The target is a cupin type-2 domain-containing protein from Candidatus Microthrix parvicella.

Target sequence: MDEHSGEIEPGTVIDMAGEVIGLSASHGEACLMAHGSGPPVRLEGHTIGLGSLTADSMPPHSGEMHPDGDEVLITVSGVIDVDLELDSGTRTVRVGPGQALVVPKGVWHLIRLVEPGQVVNITPGPRGEHRPLAPIPG

Starting minibinder: SEVDERFEEELEELEEIFEAVGVENSEEIIDIVKEQYEKLTEELRESYLDQIFRMIERAVEEGQEKNLVPMLEKPYI

This is the structural model for those sequences.
Amino acid sequence: MDEHSGEIEPGTVIDMAGEVIGLSASHGEACLMAHGSGPPVRLEGHTIGLGSLTADSMPPHSGEMHPDGDEVLITVSGVIDVDLELDSGTRTVRVGPGQALVVPKGVWHLIRLVEPGQVVNITPGPRGEHRPLAPIPG
Amino acid sequence: SEVDERFEEELEELEEIFEAVGVENSEEIIDIVKEQYEKLTEELRESYLDQIFRMIERAVEEGQEKNLVPMLEKPYI
């Protein structure tokens, strides 16, 4: 009867290829959200997603920033580099399997692929910004 | 609702911007935005509006409107 509300029935195993887990700020309650196309829809709290990164599937932007809180990126497989635009200058850090990076609130950053794999994002909301792709060289 | 009224107002403004700039695929962009908006629960629509119109505005300001369809249709992290 109530299967369309986004609430998670206890014991449900979630396939992260199609779904994102939302955790509300008020009580940390979990809900399911669709793993959509385009700029991610966020909620007040955090969303937990699993991204499968290959050379052909990188996000279509040249930077992102989350003004509402810190983001956590966890590399499950593969390797990424993350460019962080800090007050002290841009710093690039490499994040491999079993490692994580905290991206501070308000810091512009860009994820670049080193080796294909999967990355968990734990991302604050409800706001977010993205820079467009650079012009394509002729 | 108030978010739906905001959507209609901002969409109208976007159409005016696209016409003024001469964005060739404006109808496709608008259709994608409408479809994505309609799939969301009311709770999530405000977040969508905050992000999507800001992203589109930035792309137009930077001369990257040709990239808007992939920016709207491809998965993000």
């Amino acid at each position: 009867m109530d299967e369309h509300s986004g609430e998670i029935e206890p014991g449900t195993v979630i396939d992260m290829a199609g779904e994102v887990i939302g955790l509300s700020a008020s009580h940390g309650e979990a809900c399911l959200m669709a793993h959509g196309s385009g700029p991610p829809v966020r909620l007040e709290g955090h969303t937990i997603g699993l991204g499968s990164l290959t050379a052909d599937s990188m996000p279509p932007h040249s930077g992102e920033m989350h003004p509402d809180g810190d983001e956590v990126l966890i590399t499950v497989s593969g390797v990424i580099d993350v460019d962080l635009e800090l007050d002290s200058g841009t710093r690039t850090v490499r994040v491999g399997p079993g490692q994580a990076l905290v991206v501070p609130k308000g810091v512009w950053h860009l994820i670049r692929l080193v080796e294909p794999g999967q990355v968990v994002n734990i991302t604050p909301g409800p706001r977010g910004e993205h820079r467009p792709l650079a012009p394509i060289p002729g | 609702s108030e978010v739906d009224e905001r959507f209609e107002e901002e969409l109208e403004e976007l159409e005016e911007i696209f016409e003024a700039v001469g964005v060739e695929n404006s109808e496709e962009i608008i259709d994608i935005v409408k479809e994505q908006y309609e799939k969301l629960t009311e709770e999530l629509r405000e977040s969508y509006l905050d992000q999507i119109f800001r992203m589109i505005e930035r792309a137009v300001e930077e001369g990257q409107e040709k990239n808007l369809v992939p920016m709207l249709e491809k998965p993000y992290i």

All structures and binding effects here are computed rather than measured, and they could be mistaken.

## Step 1: Positions 36, 64 and 70

The likely effect of changing binder glutamine 36 to asparagine, glutamine 64 to alanine and proline 70 to isoleucine is stronger predicted binding. The starting design has no reliable pose, but this variant does. Ala64, in a loop, rests against target Pro132 and Pro135, while Asn36 grazes target Ser37 and Ile70 brushes target Pro60 and Leu133. A small nonpolar side chain plausibly suits the proline rings, though no single replacement can be credited. This variant becomes the template, the best design so far, on which further replacements are made.

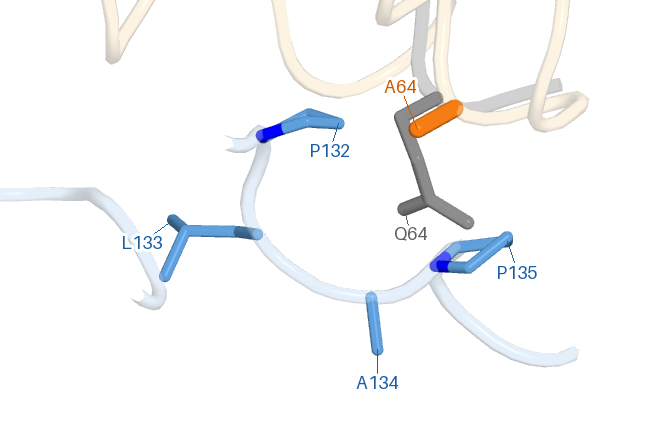
Glutamine 64 to alanine beside target Pro132 and Pro135, with the old side chain gray, the new one orange and target residues blue. The close-ups each come from a single predicted structure, whose polar contacts are dashed; the description keeps to bonds found in a majority of the models.

## Step 2: Positions 58 and 77

The predicted effect of arginine 58 to histidine and isoleucine 77 to glutamine, judged against the template, is a large reduction in binding. In the template, Arg58 on helix 3 forms a salt bridge with target Glu129 and lies against Trp108 and Pro132; the terminal Ile77 meets target His35. Histidine, shorter and mostly uncharged, probably cannot sustain that bridge. The variant yields no dependable pose.

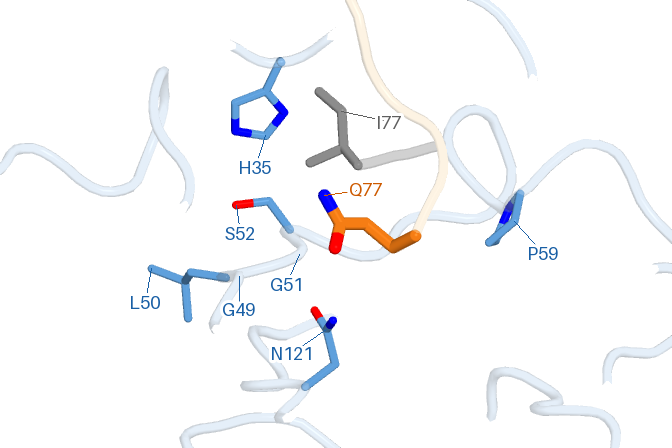
Isoleucine 77 to glutamine near target His35, Leu50 and Gly51.

## Step 3: Positions 51, 58 and 63

In silico, glutamine 51 to glutamate, arginine 58 to glutamate and glycine 63 to aspartate should sharply lower affinity. The template's Gln51 hydrogen-bonds to the backbone of target Pro40, and Gly63 skims target Pro135. Glutamate lacks glutamine's hydrogen-bond donor, and at position 58 it would face target Glu129 with a like charge. Either could explain why the model cannot place this variant with confidence.

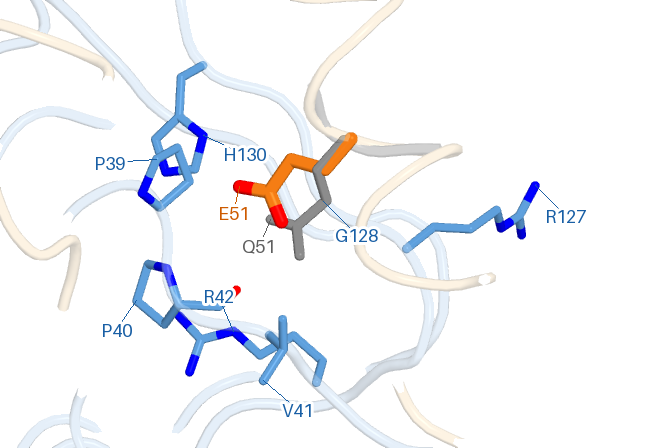
Glutamine 51 to glutamate, overlaid on the template's pose, near target Pro40 and Gly128.

## Step 4: Positions 54 and 62

Carrying arginine 54 to alanine and glutamate 62 to proline, the binder is predicted to be severely impaired in binding. Arg54 also pairs with target Glu129, which alanine cannot do. Glu62 leans on target Pro132, and proline there may distort the end of helix 3. No trustworthy pose remains to distinguish these explanations.

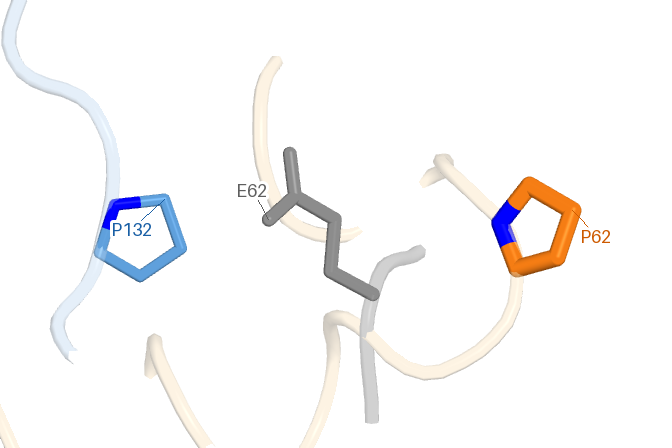
Glutamate 62 to proline, overlaid on the template's pose, beside target Pro132.

## Step 5: Positions 47 and 73

In the variant with serine 47 to lysine and glutamate 73 to lysine, modelled recognition of the target is poorer than in the template. Ser47 on helix 3 hydrogen-bonds to the backbone of target Arg42 and Pro126, whereas Glu73 only skirts target Ser37 and Gly38. A long, positive lysine may fit badly where serine sits so close to the target, but the variant's pose is too uncertain to tell.

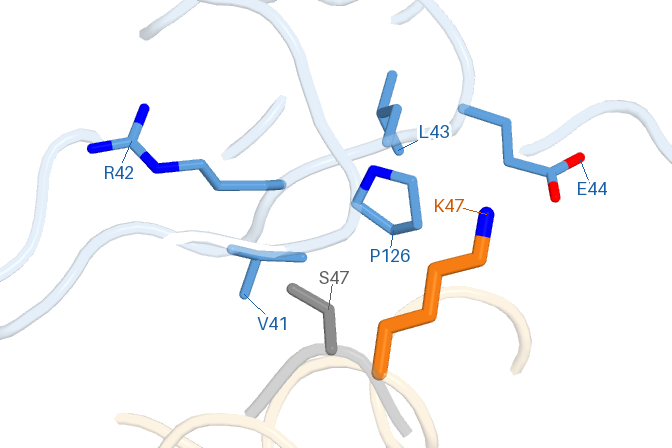
Serine 47 to lysine near target Val41, Arg42 and Pro126.

## Step 6: Positions 52 and 76

The predicted effect of isoleucine 52 to threonine and tyrosine 76 to tryptophan is that binding gets stronger. Trp76, in the terminal loop, keeps tyrosine's target partners: Gly38, Pro39, Pro40, Pro59, Pro60, His61 and His130. Its larger ring may fill this proline-rich site more fully. Thr52 has less contact with target Pro39 than isoleucine had, while binder Gln51 gains a hydrogen bond to the backbone of target Pro126. Both replacements enter the template.

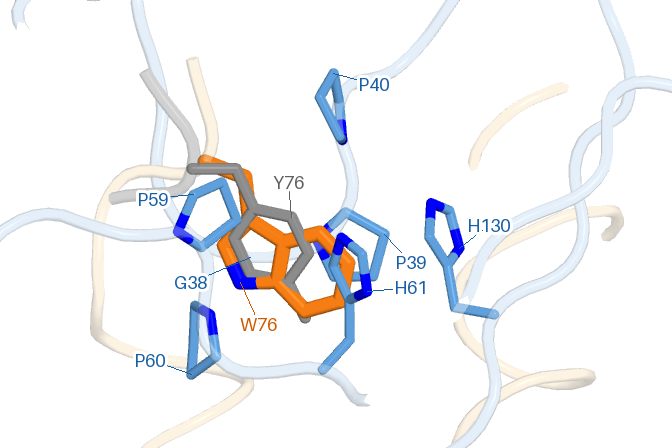
Tyrosine 76 to tryptophan among target Pro39, Pro40, Pro59, Pro60, His61 and His130.

## Step 7: Positions 40 and 44

The predicted effect of leucine 40 to phenylalanine and leucine 44 to phenylalanine is roughly neutral. Phe40, in the loop before helix 3, adds target Ala34 to its contact with Val41. Phe44 keeps target Met33 but leaves Val41, and binder Ser47 and Gln51 each lose a hydrogen bond to the target backbone. Gains and losses may cancel, and the template is unchanged.

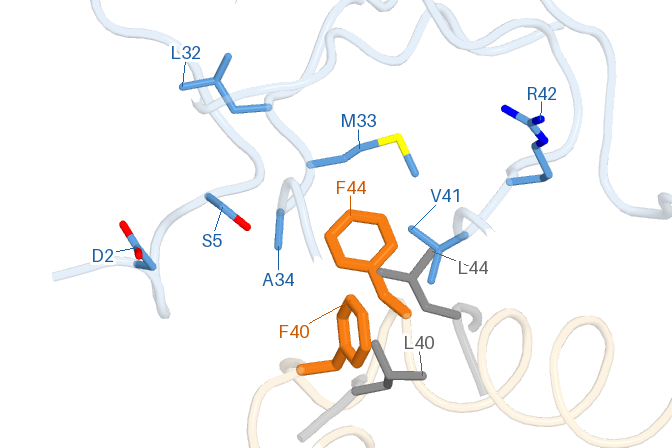
Leucines 40 and 44 to phenylalanine near target Met33, Ala34 and Val41.

## Step 8: Positions 32 and 40

In silico, isoleucine 32 to leucine and leucine 40 to phenylalanine should leave affinity about the same. Position 32, on helix 2, makes no lasting target contact with either residue. Phe40 again reaches target Ala34, but hydrogen bonds from binder Gln51 to target Pro126 and binder Leu72 to target Gly38 disappear, perhaps offsetting it. Neither replacement is kept.

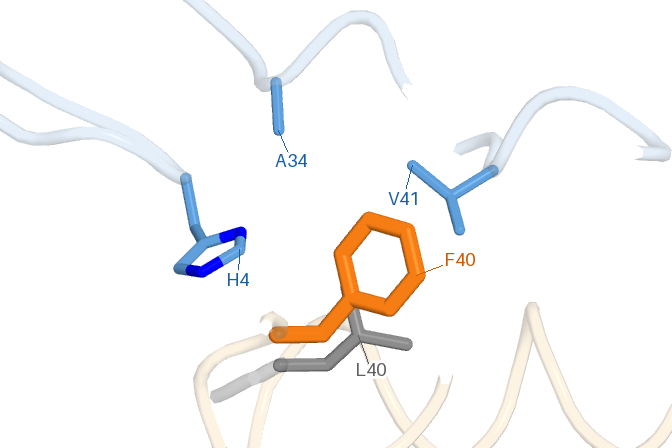
Leucine 40 to phenylalanine beside target Ala34 and Val41.

## Step 9: Positions 44 and 65

Carrying leucine 44 to phenylalanine and glutamate 65 to threonine, the binder is predicted to be improved in binding. With Leu40 as its neighbor, Phe44 holds target Met33 and Val41 and adds Ala34, suggesting better coverage of this nonpolar patch. The hydrogen bonds lost in step 7 are lost again, but binder Met71 now meets target His61. Position 65 stays off the interface, although an indirect contribution is possible. This variant becomes the template.

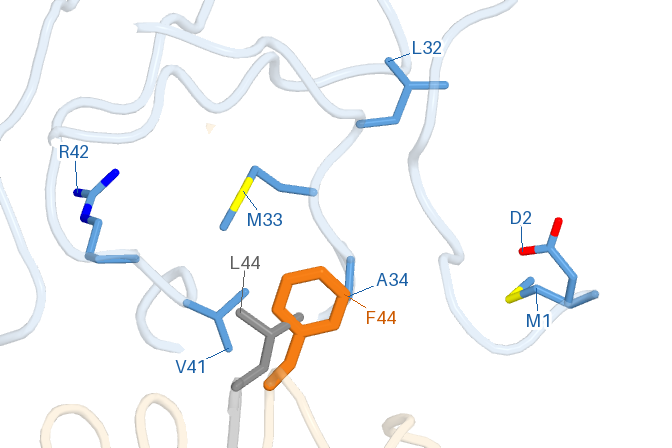
Leucine 44 to phenylalanine near target Met33, Ala34 and Val41.

## Step 10: Positions 58, 64 and 67

In the variant with arginine 58 to isoleucine, alanine 64 to isoleucine and asparagine 67 to valine, modelled recognition is far poorer, and no reliable pose emerges. Isoleucine cannot replace Arg58's salt bridge to target Glu129, and at position 64 it may crowd target Pro132 and Pro135. Valine's side chain cannot reproduce the hydrogen bond from Asn67 to the backbone of target Ala134.

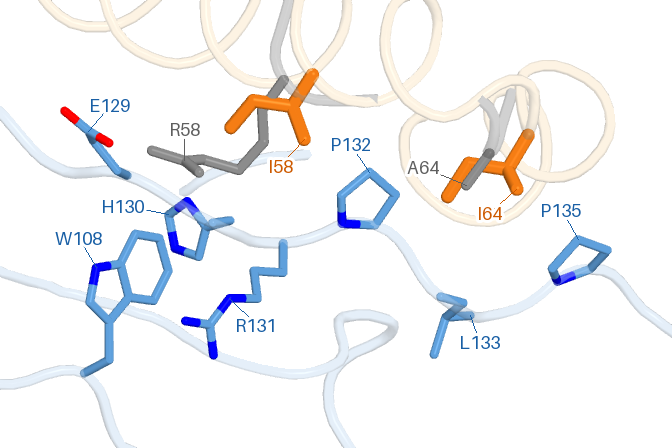
Arginine 58 and alanine 64 to isoleucine near target Trp108, Glu129, Pro132 and Pro135.

## Step 11: Positions 44 and 52

The likely effect of phenylalanine 44 to methionine and threonine 52 to leucine is much weaker predicted binding. Met44 retains target Met33 and Val41 but gives up Ala34, and Leu52 loses threonine's light touch on target Pro39. Binder Trp76 also separates from target Pro59. Since the earlier Leu44 had the same partners as Met44, these contacts do not fully explain so large a drop.

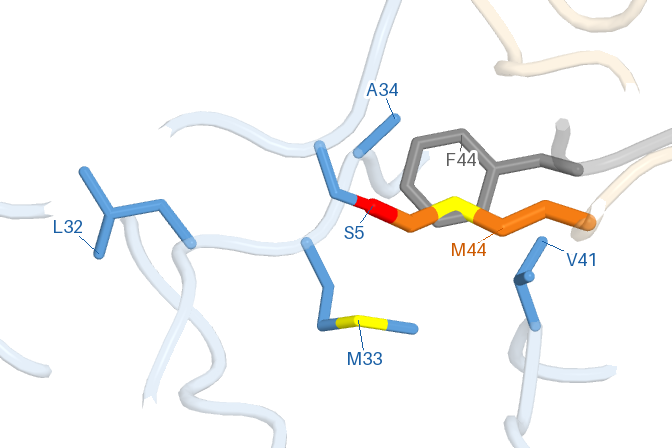
Phenylalanine 44 to methionine near target Met33, Ala34 and Val41.

## Step 12: Positions 74 and 77

The predicted effect of lysine 74 to methionine and isoleucine 77 to valine is a steep reduction in binding. Met74 preserves the main-chain hydrogen bond with target Gly38 and the contact with Pro60, but loses lysine's hydrogen bond to the backbone of target Asp56. Val77 touches target Gly51 just as isoleucine does. The missing amino group is a plausible cause, though contacts also shift elsewhere.

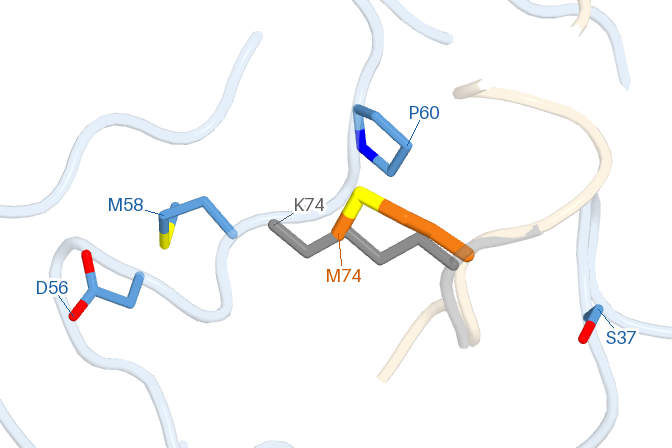
Lysine 74 to methionine near target Asp56 and Pro60.

## Step 13: Positions 67 and 76

In silico, asparagine 67 to tryptophan and tryptophan 76 to leucine should greatly lower affinity. The model finds no convincing placement for this variant. Leucine probably underfills the site between target Pro40 and Pro60 that tyrosine and tryptophan both occupy, while a bulky ring at position 67 is unlikely to mimic asparagine's hydrogen bond to target Ala134.

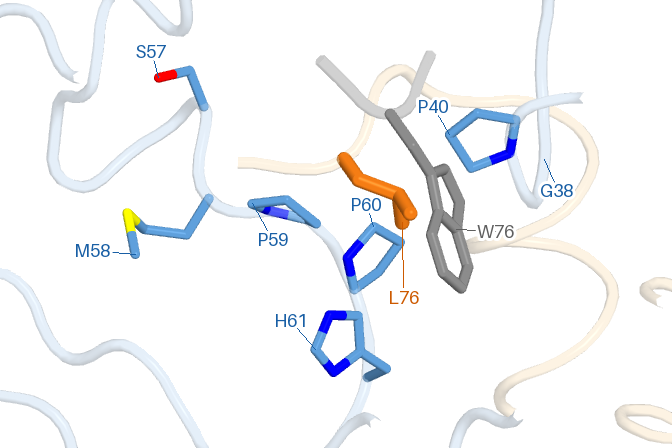
Tryptophan 76 to leucine, overlaid on the template's pose, near target Pro40, Pro59, Pro60 and His61.

## Step 14: Positions 64 and 74

Carrying alanine 64 to arginine and lysine 74 to asparagine, the binder is predicted to be badly impaired, and its pose is unresolved. Arginine, like isoleucine earlier, may be too large beside target Pro132 and Pro135. Asparagine can donate a hydrogen bond but may be too short to reach target Asp56 as Lys74 does.

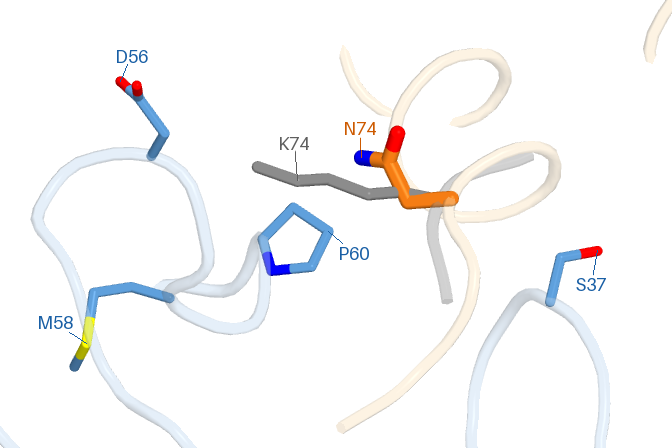
Lysine 74 to asparagine, overlaid on the template's pose, near target Asp56 and Pro60.

## Step 15: Positions 41 and 59

In the variant with threonine 41 to proline and alanine 59 to serine, modelled recognition is improved over the template. Thr41 has no persistent target contact, whereas Pro41 settles against target Ala34 and may stiffen the loop before helix 3. Ser59 keeps alanine's contact with target Pro132, and binder Glu43 now meets target Ser5. Both replacements are carried forward.

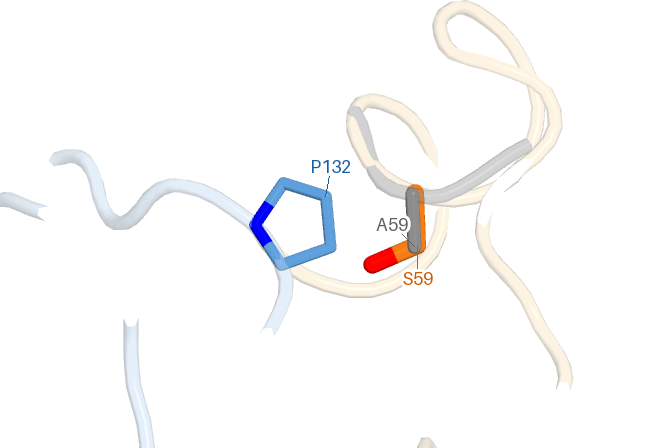
Alanine 59 to serine beside target Pro132.

## Step 16: Positions 20 and 40

The likely effect of alanine 20 to glutamate and leucine 40 to phenylalanine is stronger predicted binding. Position 20, on helix 1, remains off the interface. Leu40 only grazes target Ala34 and Val41, while Phe40 lies against both and reaches His35. Phe40 brought no clear gain in steps 7 and 8, so the loop containing Pro41 may now present the ring better, or Glu20 may help indirectly. This variant becomes the template.

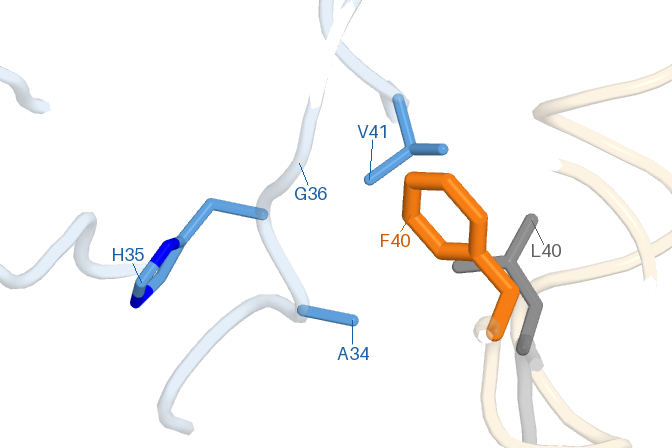
Leucine 40 to phenylalanine near target Ala34, His35 and Val41.

## Step 17: Positions 43 and 77

The predicted effect of glutamate 43 to proline and isoleucine 77 to tyrosine is a large reduction in binding. Pro43 forfeits glutamate's hydrogen bond to target Ser5 and may disturb the start of helix 3. Ile77 lies lightly against target Leu50 and Gly51, whereas Tyr77 meets target Val20 and Pro40 instead, perhaps because its ring does not fit the original spot.

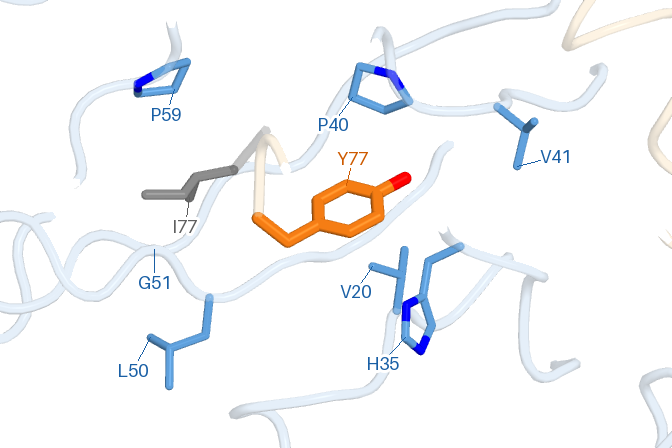
Isoleucine 77 to tyrosine near target Val20, Pro40, Leu50 and Gly51.

## Step 18: Positions 16 and 32

In silico, glutamate 16 to lysine and isoleucine 32 to leucine should not appreciably alter affinity. These positions, on helices 1 and 2, make no sustained target contact before or after, which probably explains why even a charge reversal matters little. The template stands.

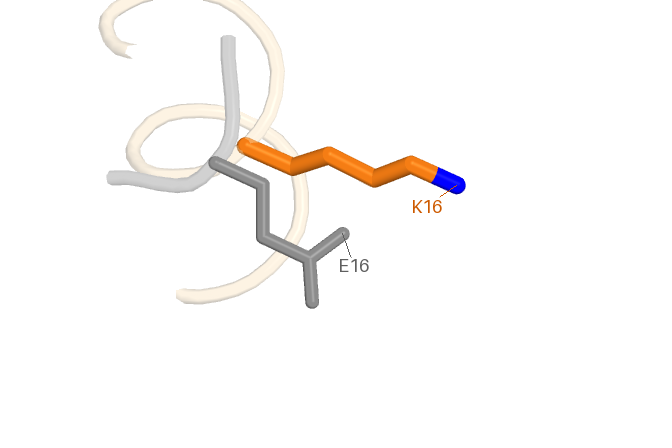
Glutamate 16 to lysine, with no target residue close enough to be drawn.

## The design and its target

The best design is the template from step 16, which combines the replacements of steps 1, 6, 9, 15 and 16. It has a confidently modelled interface and is predicted to bind far better than the starting design.

Final sequence: SEVDERFEEELEELEEIFEEVGVENSEEIIDIVKENYEKFPEEFRESYLDQTFRMIERSVEEGATKNLVIMLEKPWI

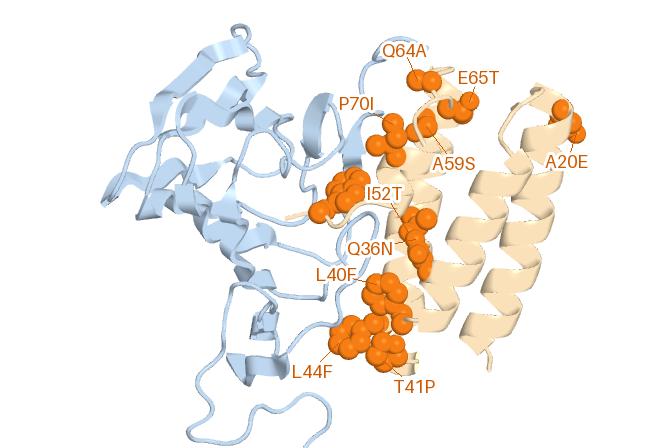
The whole final complex, with the target pale blue, the binder pale orange and side chains that differ from the start as orange spheres.

Because the replacements come in groups, the preference at any one position is an inference. The predictions favor rings against the target's nonpolar loop surfaces: binder Phe40, Pro41 and Phe44 over the patch around target Ala34, and a large aromatic, preferably tryptophan, at binder position 76 among target Pro39, Pro40, Pro59 and Pro60.

Along binder helix 3, they favor Arg54 and Arg58 paired with target Glu129, with Ser47 and Gln51 hydrogen-bonding to the target backbone and Glu43 to target Ser5. Beside target Pro132, small residues suit binder positions 59 and 64. Binder Asn67 supplies hydrogen bonds to the backbone of target Leu133 and Ala134, Met71 lies against target Pro60 and His61, and the main chain of binder residues 72 to 74 bonds with target Ser37 and Gly38. Lysine is favored at binder position 74 and isoleucine at 77.

The predictions argue against removing either arginine, adding bulk at binder positions 47 or 64, replacing Asn67 with a hydrophobic residue, shrinking Trp76 to leucine, or putting proline at positions 43 or 62 of helix 3.